# Side-chain replacements in an antibody against ribosomal protein bS6

The target is small ribosomal subunit protein bS6 from Eubacteriales.

Target sequence: MANQYQLITVLNPANGEEAVNSLIESIKSKIESGATIDALDNLGTKHLAYEINDQREGLYLKVVYTADSEFPKEIERVLNITDGVLRYLTVRVSE

Starting antibody Fv: VH: EVQLVESGGVLVKPGGSLKLSCAASGFTFSDYAMSWVRQTPEKRLEWVATINPNGKSTYYTDDVKGRFTVSRDNARNNLFLQMSHLRSEDTGIYYCSRLDFFISFDFWGRGTTLTVSS VL: DIQMTQSPTSLSVSVGETVTITCRISENIIDLLAWYQQKEGKSPQLLVYAASVLADGVPSRFSGSGSGTQYSLKINSLQSEDFGNYYCQHYISNPLTFGGGTKVEIK

Folding the sequences together gives this model.
Amino acid sequence: MANQYQLITVLNPANGEEAVNSLIESIKSKIESGATIDALDNLGTKHLAYEINDQREGLYLKVVYTADSEFPKEIERVLNITDGVLRYLTVRVSE
Amino acid sequence: EVQLVESGGVLVKPGGSLKLSCAASGFTFSDYAMSWVRQTPEKRLEWVATINPNGKSTYYTDDVKGRFTVSRDNARNNLFLQMSHLRSEDTGIYYCSRLDFFISFDFWGRGTTLTVSS
Amino acid sequence: DIQMTQSPTSLSVSVGETVTITCRISENIIDLLAWYQQKEGKSPQLLVYAASVLADGVPSRFSGSGSGTQYSLKINSLQSEDFGNYYCQHYISNPLTFGGGTKVEIK
């Protein structure tokens, strides 16, 4: 059964533009391996409300995707072990 | 379950000093950023200060910079707000709140009332 | 600083009516917006975060919507326990700022 999900991530920008863009492409590719991406938005680097992992800034990436109900857990497992991912939140889109 | 209990609010003269405390329980305190938010007599809500989970970074609204210091004791699950050079505009209810990047202020304490008046 | 303009300032309504509260923001906050309810004599409680996600335990008659610079909180079929003050708040960056509040009171 396919559902739509919204994933918001905060990515570490400290290794520079090339490194963070490679990270974005890696995340996109991993989601595409089991889901259809409905939207992908690079929302830009922002000052964080508080410092995490010695970072005062983070790049916000929003991905809306459609996948089977087991797939969000797989993506979250991957994000947990992906260098440069500071935080993430997955929300199921209602309707 | 998550509980946040503020204390220390009293009547203080302008120019005075006061330290507020917040006791936290029901969650792993050192995993979370913590904030102070105040509510004016006019019922406006104003963010005052934030301290990150390990206590290394602090953030303040402009009105209080140089006068207020936020700190935490992760061993005892306490958050503090040291205030000095108090003004009548500092009058209000001071809430301790837990802060998350994606959720914002998800739990609030009961508040402690500070009155700054001659 | 990001300015938050909340409207209306107050509402006088009856139980069963549908209420919409609007928050206009001076910059795009990318859905990092929360709504709080504060009942008389109580501390604020989180209702909605990320613009549209209900906090745990919040009744489904509450809903959040909007994007970019304009967001709304809707209360379908208002109940007697829903009277009180409502606040929007952004959390994209410091300073974290709140809307001016909307008082929802019995007609």

All structures and binding outcomes here are computer predictions, not measurements.

## Step 1: H:P53G

H: and L: mark the antibody's heavy and light chains, each numbered sequentially; target residues have no prefix. H:Pro53, in CDR-H2, rests against the target's Tyr50. Suppose glycine were introduced here. What would happen to predicted binding?

Result: Probably little change. Glycine makes no lasting contact, which suggests that the proline contributes little. The starting design remains the template, the best design so far.

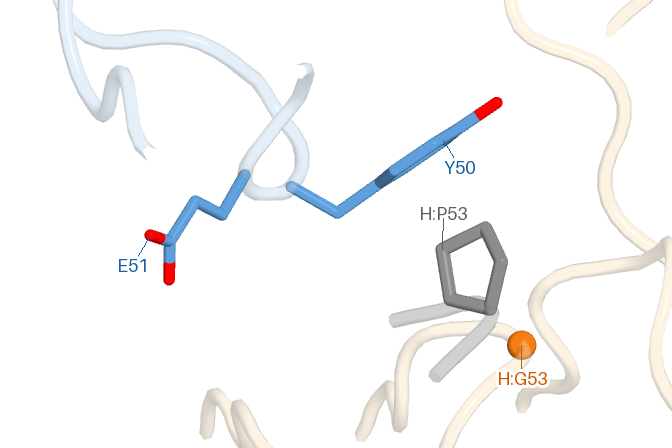
H:P53G near Tyr50 and Glu51, with the old side chain gray, the new one orange and target residues blue. In every panel, a dashed line is a polar contact in that particular model; the discussion ignores those that don't recur across predictions.

## Step 2: L:N94R

L:Asn94, in CDR-L3, touches Ala49 and hydrogen-bonds to its backbone. Does the arginine variant retain, exceed or fall short of the template's predicted binding?

Result: It exceeds it and becomes the template. L:Arg94 lies along Leu48 and Ala49, hydrogen-bonds to the Leu48 backbone and pairs its own backbone with that of His47. This broader grip seems to outweigh the nearby positive charge of Arg56 and the loss of H:Pro53's contact with Tyr50.

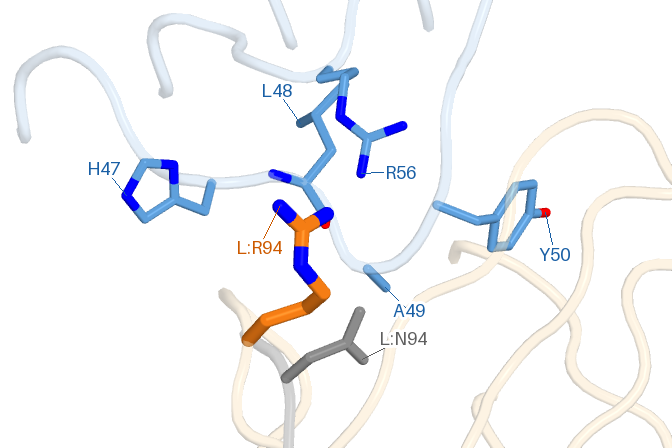
L:N94R with His47, Leu48, Ala49 and Arg56.

## Step 3: H:F102A

H:Phe102, in CDR-H3, covers the strand residues Ile8, Arg87, Tyr88 and Leu89. What is alanine predicted to do to binding?

Result: It weakens binding, so the template stands. Alanine reaches only Leu89, and neighboring H:Phe101 loses Leu48, Tyr50 and Ile52. The large ring probably both buries target surface and steadies its own loop.

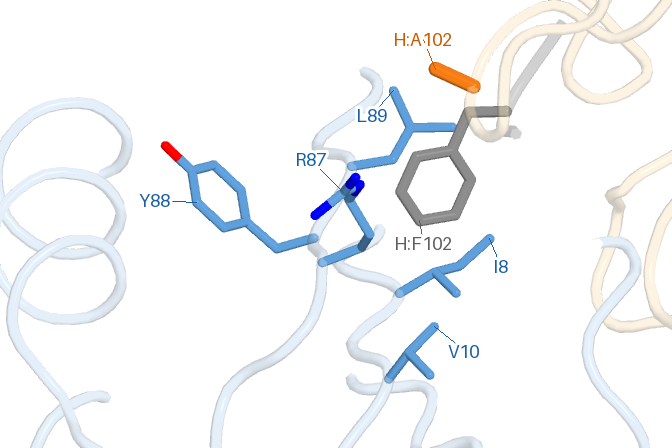
H:F102A with Ile8, Arg87, Tyr88 and Leu89.

## Step 4: L:D31N

L:Asp31, in CDR-L1, forms a hydrogen bond with Gln6 and a salt bridge with Lys62. Does asparagine improve the binder's predicted affinity?

Result: It appears so, and the replacement is carried forward. L:Asn31 touches Gln6 and hydrogen-bonds to Lys62. A charged group is costly to strip of water, and the salt bridge may not have repaid that cost.

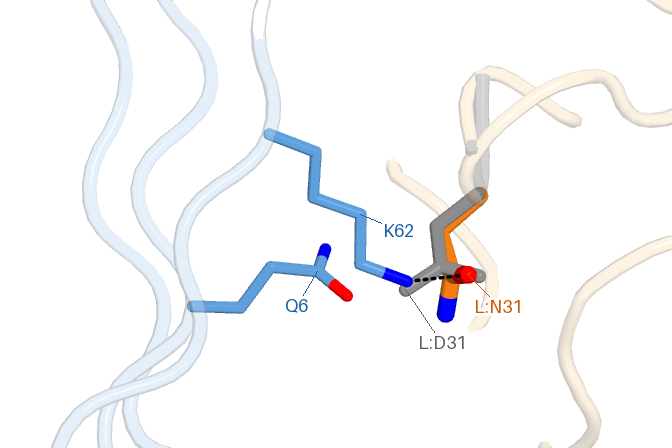
L:D31N with Gln6 and Lys62.

## Step 5: H:L99T

H:Leu99, in CDR-H3, sits against Tyr50. Is threonine expected to be harmful or helpful?

Result: Harmful, apparently, and it is dropped. Threonine still meets Tyr50, as H:Thr50 now does too, but L:Ile30 loses Ile8. A shorter, more polar side chain probably gives the aromatic ring poorer cover.

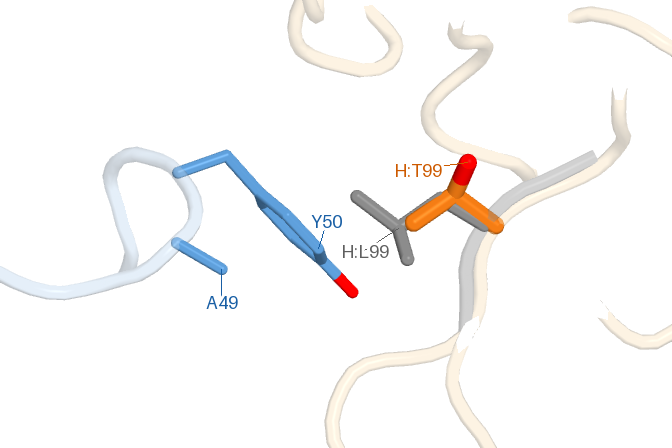
H:L99T with Ala49 and Tyr50.

## Step 6: H:F102Y

Suppose H:Phe102, lying over Ile8, Arg87, Tyr88 and Leu89, gained a hydroxyl. What would happen to predicted binding?

Result: It would probably weaken, so phenylalanine stays. Tyrosine hydrogen-bonds to the Tyr88 backbone and keeps Arg87 and Leu89, but loses Ile8. Accommodating the polar tip may pull the ring away from hydrophobic packing that matters more.

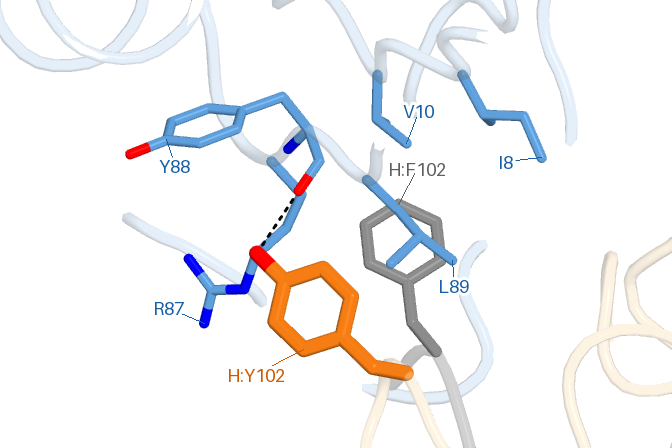
H:F102Y with Ile8, Arg87, Tyr88 and Leu89.

## Step 7: H:F101W

H:Phe101, in CDR-H3, nestles among Val10, Leu48, Tyr50, Ile52 and Arg87, with its backbone hydrogen-bonded to Tyr50. Determine whether tryptophan retains, exceeds or falls short of the template's predicted binding.

Result: It falls far short and is discarded. Tryptophan keeps those contacts and adds Ala49 and Tyr60, while H:Phe102 loses Ile8. The larger ring probably crowds the pocket and displaces its neighbor, so touching more residues need not mean fitting better.

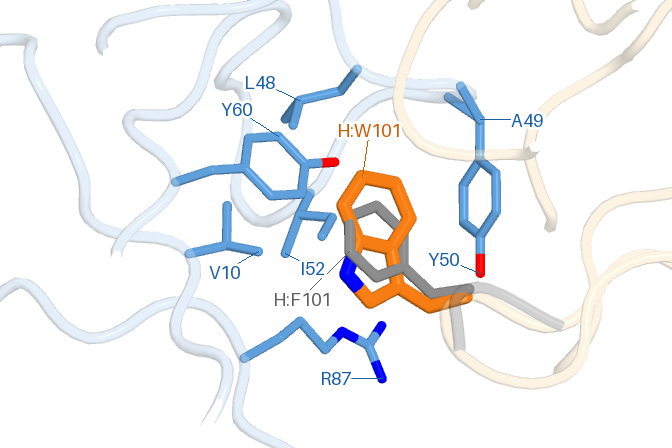
H:F101W with Val10, Leu48, Tyr50, Ile52, Tyr60 and Arg87.

## Step 8: L:I30L

L:Ile30, in CDR-L1, contacts Ile8, Leu43, Tyr60 and Lys62 on the target's strands. What does its isomer leucine do to modelled binding?

Result: It weakens binding, and isoleucine is kept. Leucine misses Ile8, although L:Asn31 gains a hydrogen bond to Gln6. With size and hydrophobicity nearly unchanged, the position of the branch probably decides the fit.

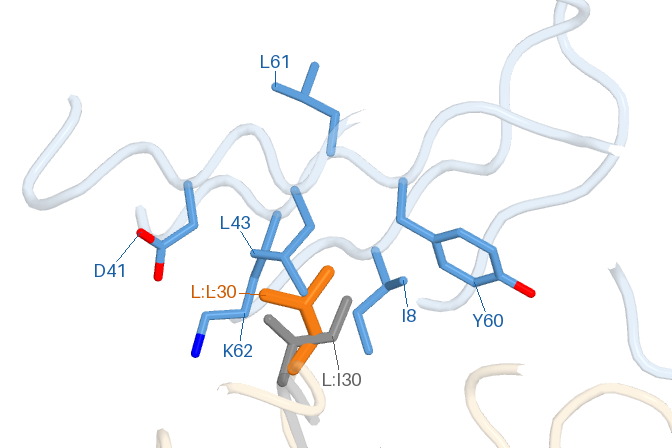
L:I30L with Ile8, Leu43, Tyr60 and Lys62.

## Step 9: H:F102S

Serine puts a small polar group where H:Phe102 meets Ile8, Arg87, Tyr88 and Leu89. Is the binder predicted to improve?

Result: It appears not; binding worsens and the template stands. Like alanine, serine touches only Leu89, and H:Phe101 again loses Leu48, Tyr50 and Ile52. The repetition suggests that the adjacent rings work as a unit.

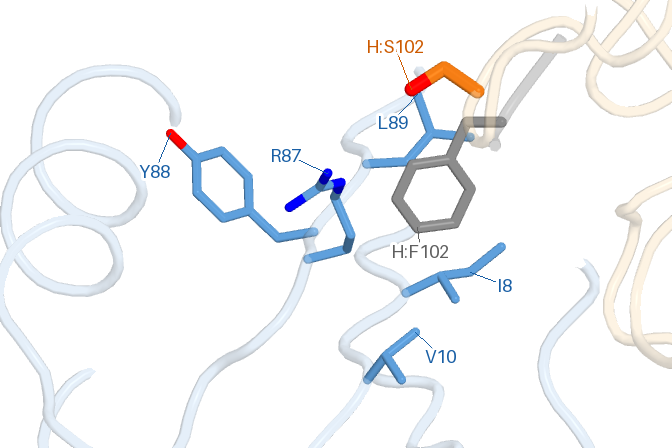
H:F102S with Ile8, Arg87, Tyr88 and Leu89.

## Step 10: L:L32F

L:Leu32, in CDR-L1, touches Ile8 and Tyr60. Is phenylalanine harmful or helpful to predicted binding?

Result: Harmful, apparently, so leucine stays. The ring keeps both partners and H:Phe101 gains Tyr60, but H:Phe102 loses Ile8 and L:Asn31 loses its hydrogen bond to Lys62. The added bulk seems to disturb the surrounding side chains.

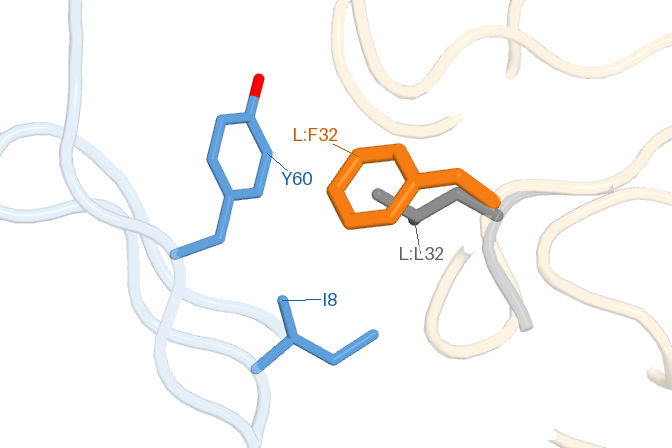
L:L32F with Ile8 and Tyr60.

## Step 11: L:N31G

L:Asn31 touches Gln6 and hydrogen-bonds to Lys62. Suppose glycine took its place. How would predicted binding respond?

Result: Probably with little change, and the template keeps asparagine. Glycine has no persistent target contact, so the amide's interactions look dispensable. The gain in step 4 may therefore owe more to removing aspartate than to adding asparagine.

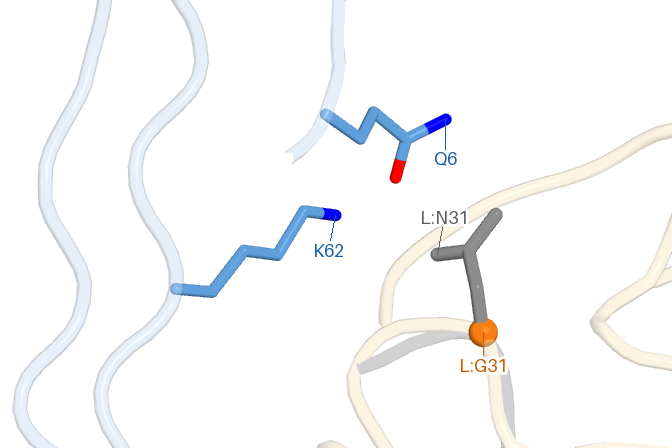
L:N31G with Gln6 and Lys62.

## Step 12: L:S93Q

L:Ser93, in CDR-L3, lies against Lys46. Does the glutamine variant retain, exceed or fall short of the template's computed binding?

Result: It retains it, leaving the template unchanged. Glutamine also touches Lys46 and finds no new partner, so its extra length appears to add nothing.

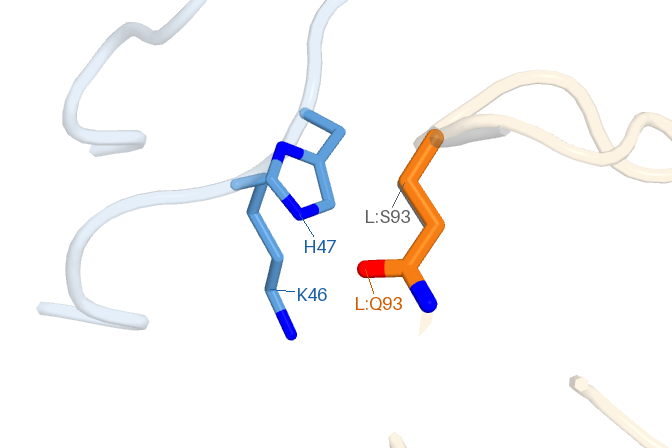
L:S93Q with Lys46 and His47.

## Step 13: H:N52G

H:Asn52, in CDR-H2, leans on Tyr50. What is glycine predicted to do to binding?

Result: It strengthens binding, giving a new template. Glycine only grazes Glu51, but H:Tyr59 gains a hydrogen bond to that residue as H:Ser57 loses one. Removing the side chain may let CDR-H2 settle more comfortably against the target loop.

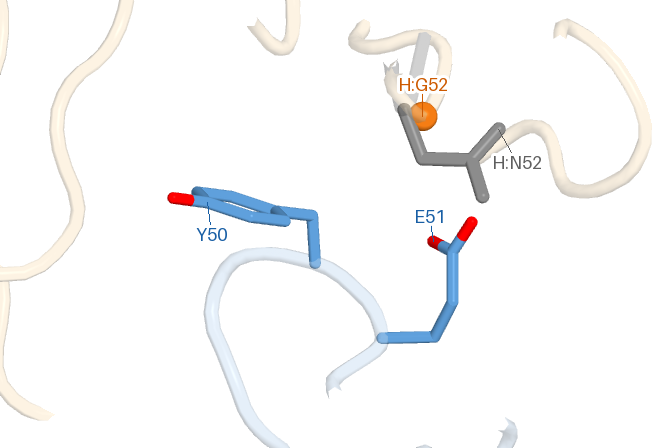
H:N52G with Tyr50 and Glu51.

## Step 14: H:F101Y

In this template, H:Phe101 contacts Val10, Leu48, Tyr50, Ile52, Tyr60 and Arg87, and its backbone hydrogen-bonds to Tyr50. Does tyrosine improve predicted binding?

Result: It appears not; binding worsens and phenylalanine stays. Tyrosine holds Leu48, Tyr50 and Ile52 and hydrogen-bonds to the Tyr50 backbone, but gives up Val10, Tyr60 and Arg87. L:Ile30 also loses Ile8, while L:Asn28 picks up Leu43. As with tryptophan, the pocket seems ill suited to a larger ring bearing a polar group.

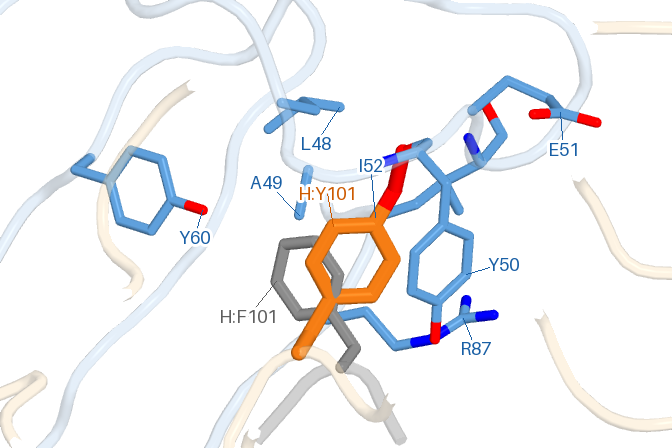
H:F101Y with Leu48, Tyr50, Ile52, Tyr60 and Arg87.

## Step 15: L:L32Y

Tyrosine places a phenol ring where L:Leu32 meets Ile8 and Tyr60. Is it expected to be harmful or helpful?

Result: Very harmful, apparently, and it is not kept. Both contacts persist and L:Ile92 gains Lys46, but H:Phe102 loses Ile8, H:Ser57 loses Glu51 and L:Arg94 no longer rests against His47. Both aromatics tried here part H:Phe102 from Ile8, suggesting too little room for a ring.

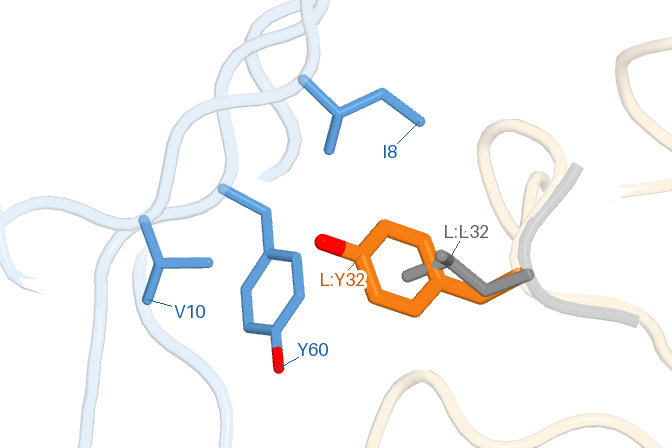
L:L32Y with Ile8, Val10 and Tyr60.

## Step 16: H:G52D

H:Gly52 makes only glancing contact with Glu51. Suppose aspartate were introduced. What would happen to predicted binding?

Result: It would probably weaken, so glycine remains. Aspartate hydrogen-bonds to the Glu51 backbone but brings negative charge close to its carboxylate. H:Tyr59 loses a hydrogen bond to Glu51, H:Ser57 trades packing against it for a hydrogen bond, and H:Lys56 gains a salt bridge with the target's Asp54. Charge repulsion and restored bulk likely outweigh the new bonds.

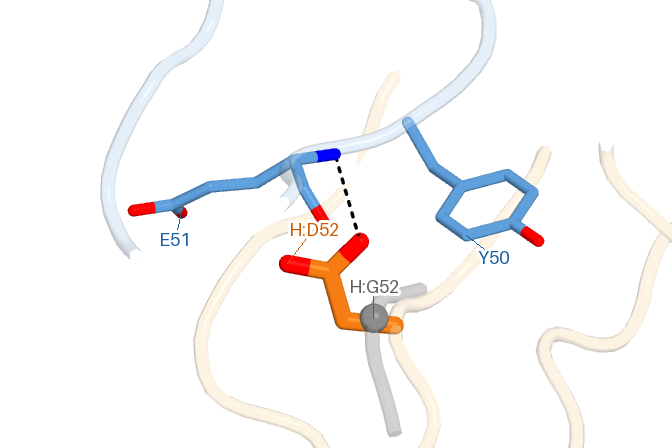
H:G52D with Tyr50 and Glu51.

## Step 17: H:T58E

H:Thr58, in CDR-H2, just brushes Arg56. Determine whether glutamate retains, exceeds or falls short of the template's predicted binding.

Result: It retains it, and the template is unchanged. Glutamate is just as marginally in contact with Arg56 and forms no salt bridge, probably because it sits too far out.

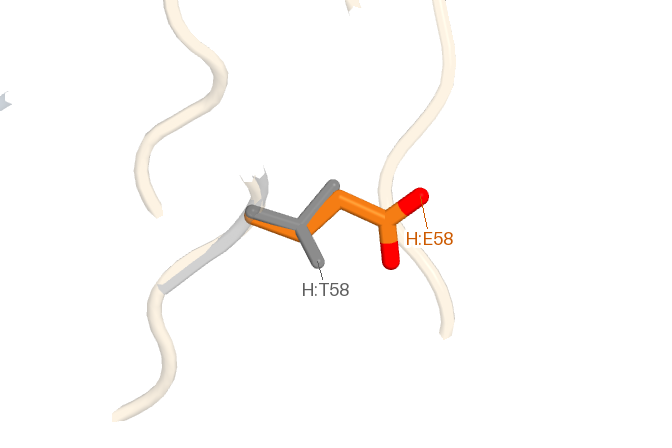
H:T58E, with no target residue near enough to be shown.

## The final design

The best design is the template from step 13, carrying L:N94R + L:D31N + H:N52G. It is predicted to bind far better than the starting antibody, and its interface is modelled with confidence.

Final sequence: VH: EVQLVESGGVLVKPGGSLKLSCAASGFTFSDYAMSWVRQTPEKRLEWVATIGPNGKSTYYTDDVKGRFTVSRDNARNNLFLQMSHLRSEDTGIYYCSRLDFFISFDFWGRGTTLTVSS VL: DIQMTQSPTSLSVSVGETVTITCRISENIINLLAWYQQKEGKSPQLLVYAASVLADGVPSRFSGSGSGTQYSLKINSLQSEDFGNYYCQHYISRPLTFGGGTKVEIK

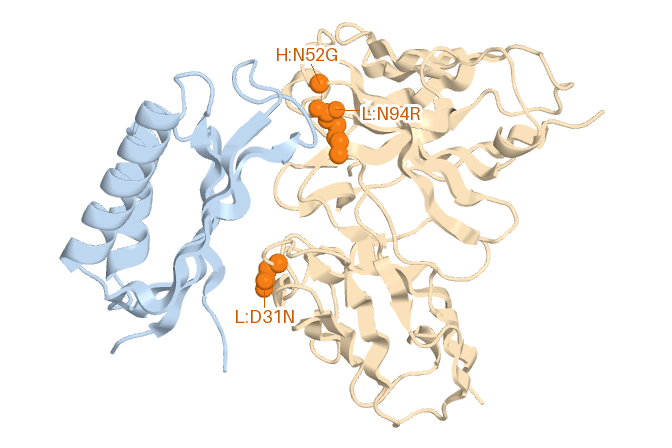
The final complex, with the target pale blue, the binder pale orange and side chains that differ from the start as orange spheres.

## What this target wants

The predictions favor a closely fitted hydrophobic center. H:Phe101 fills the pocket around Val10, Leu48, Tyr50, Ile52 and Tyr60, while H:Phe102 covers Ile8, Val10 and Arg87 through Leu89. Phenylalanine outperforms every alternative tried at both positions. Around them, the preferred side chains are aliphatic: H:Leu99 against Tyr50, and L:Ile30 and L:Leu32 against Ile8 and Tyr60. Many replacements with weaker predicted binding cost a contact with Ile8.

At the rim, the predictions favor arginine at L:94, running along His47 through Ala49, a neutral residue at L:31, and glycine at H:52, with H:Tyr59 hydrogen-bonding to Glu51. H:53, H:58 and L:93 tolerate the replacements tried without gaining from them.

They argue against enlarging H:101 or adding a hydroxyl to either central ring, shrinking H:102 or H:99, changing the branching at L:30, placing an aromatic at L:32, and putting aspartate at L:31 or at H:52 beside Glu51.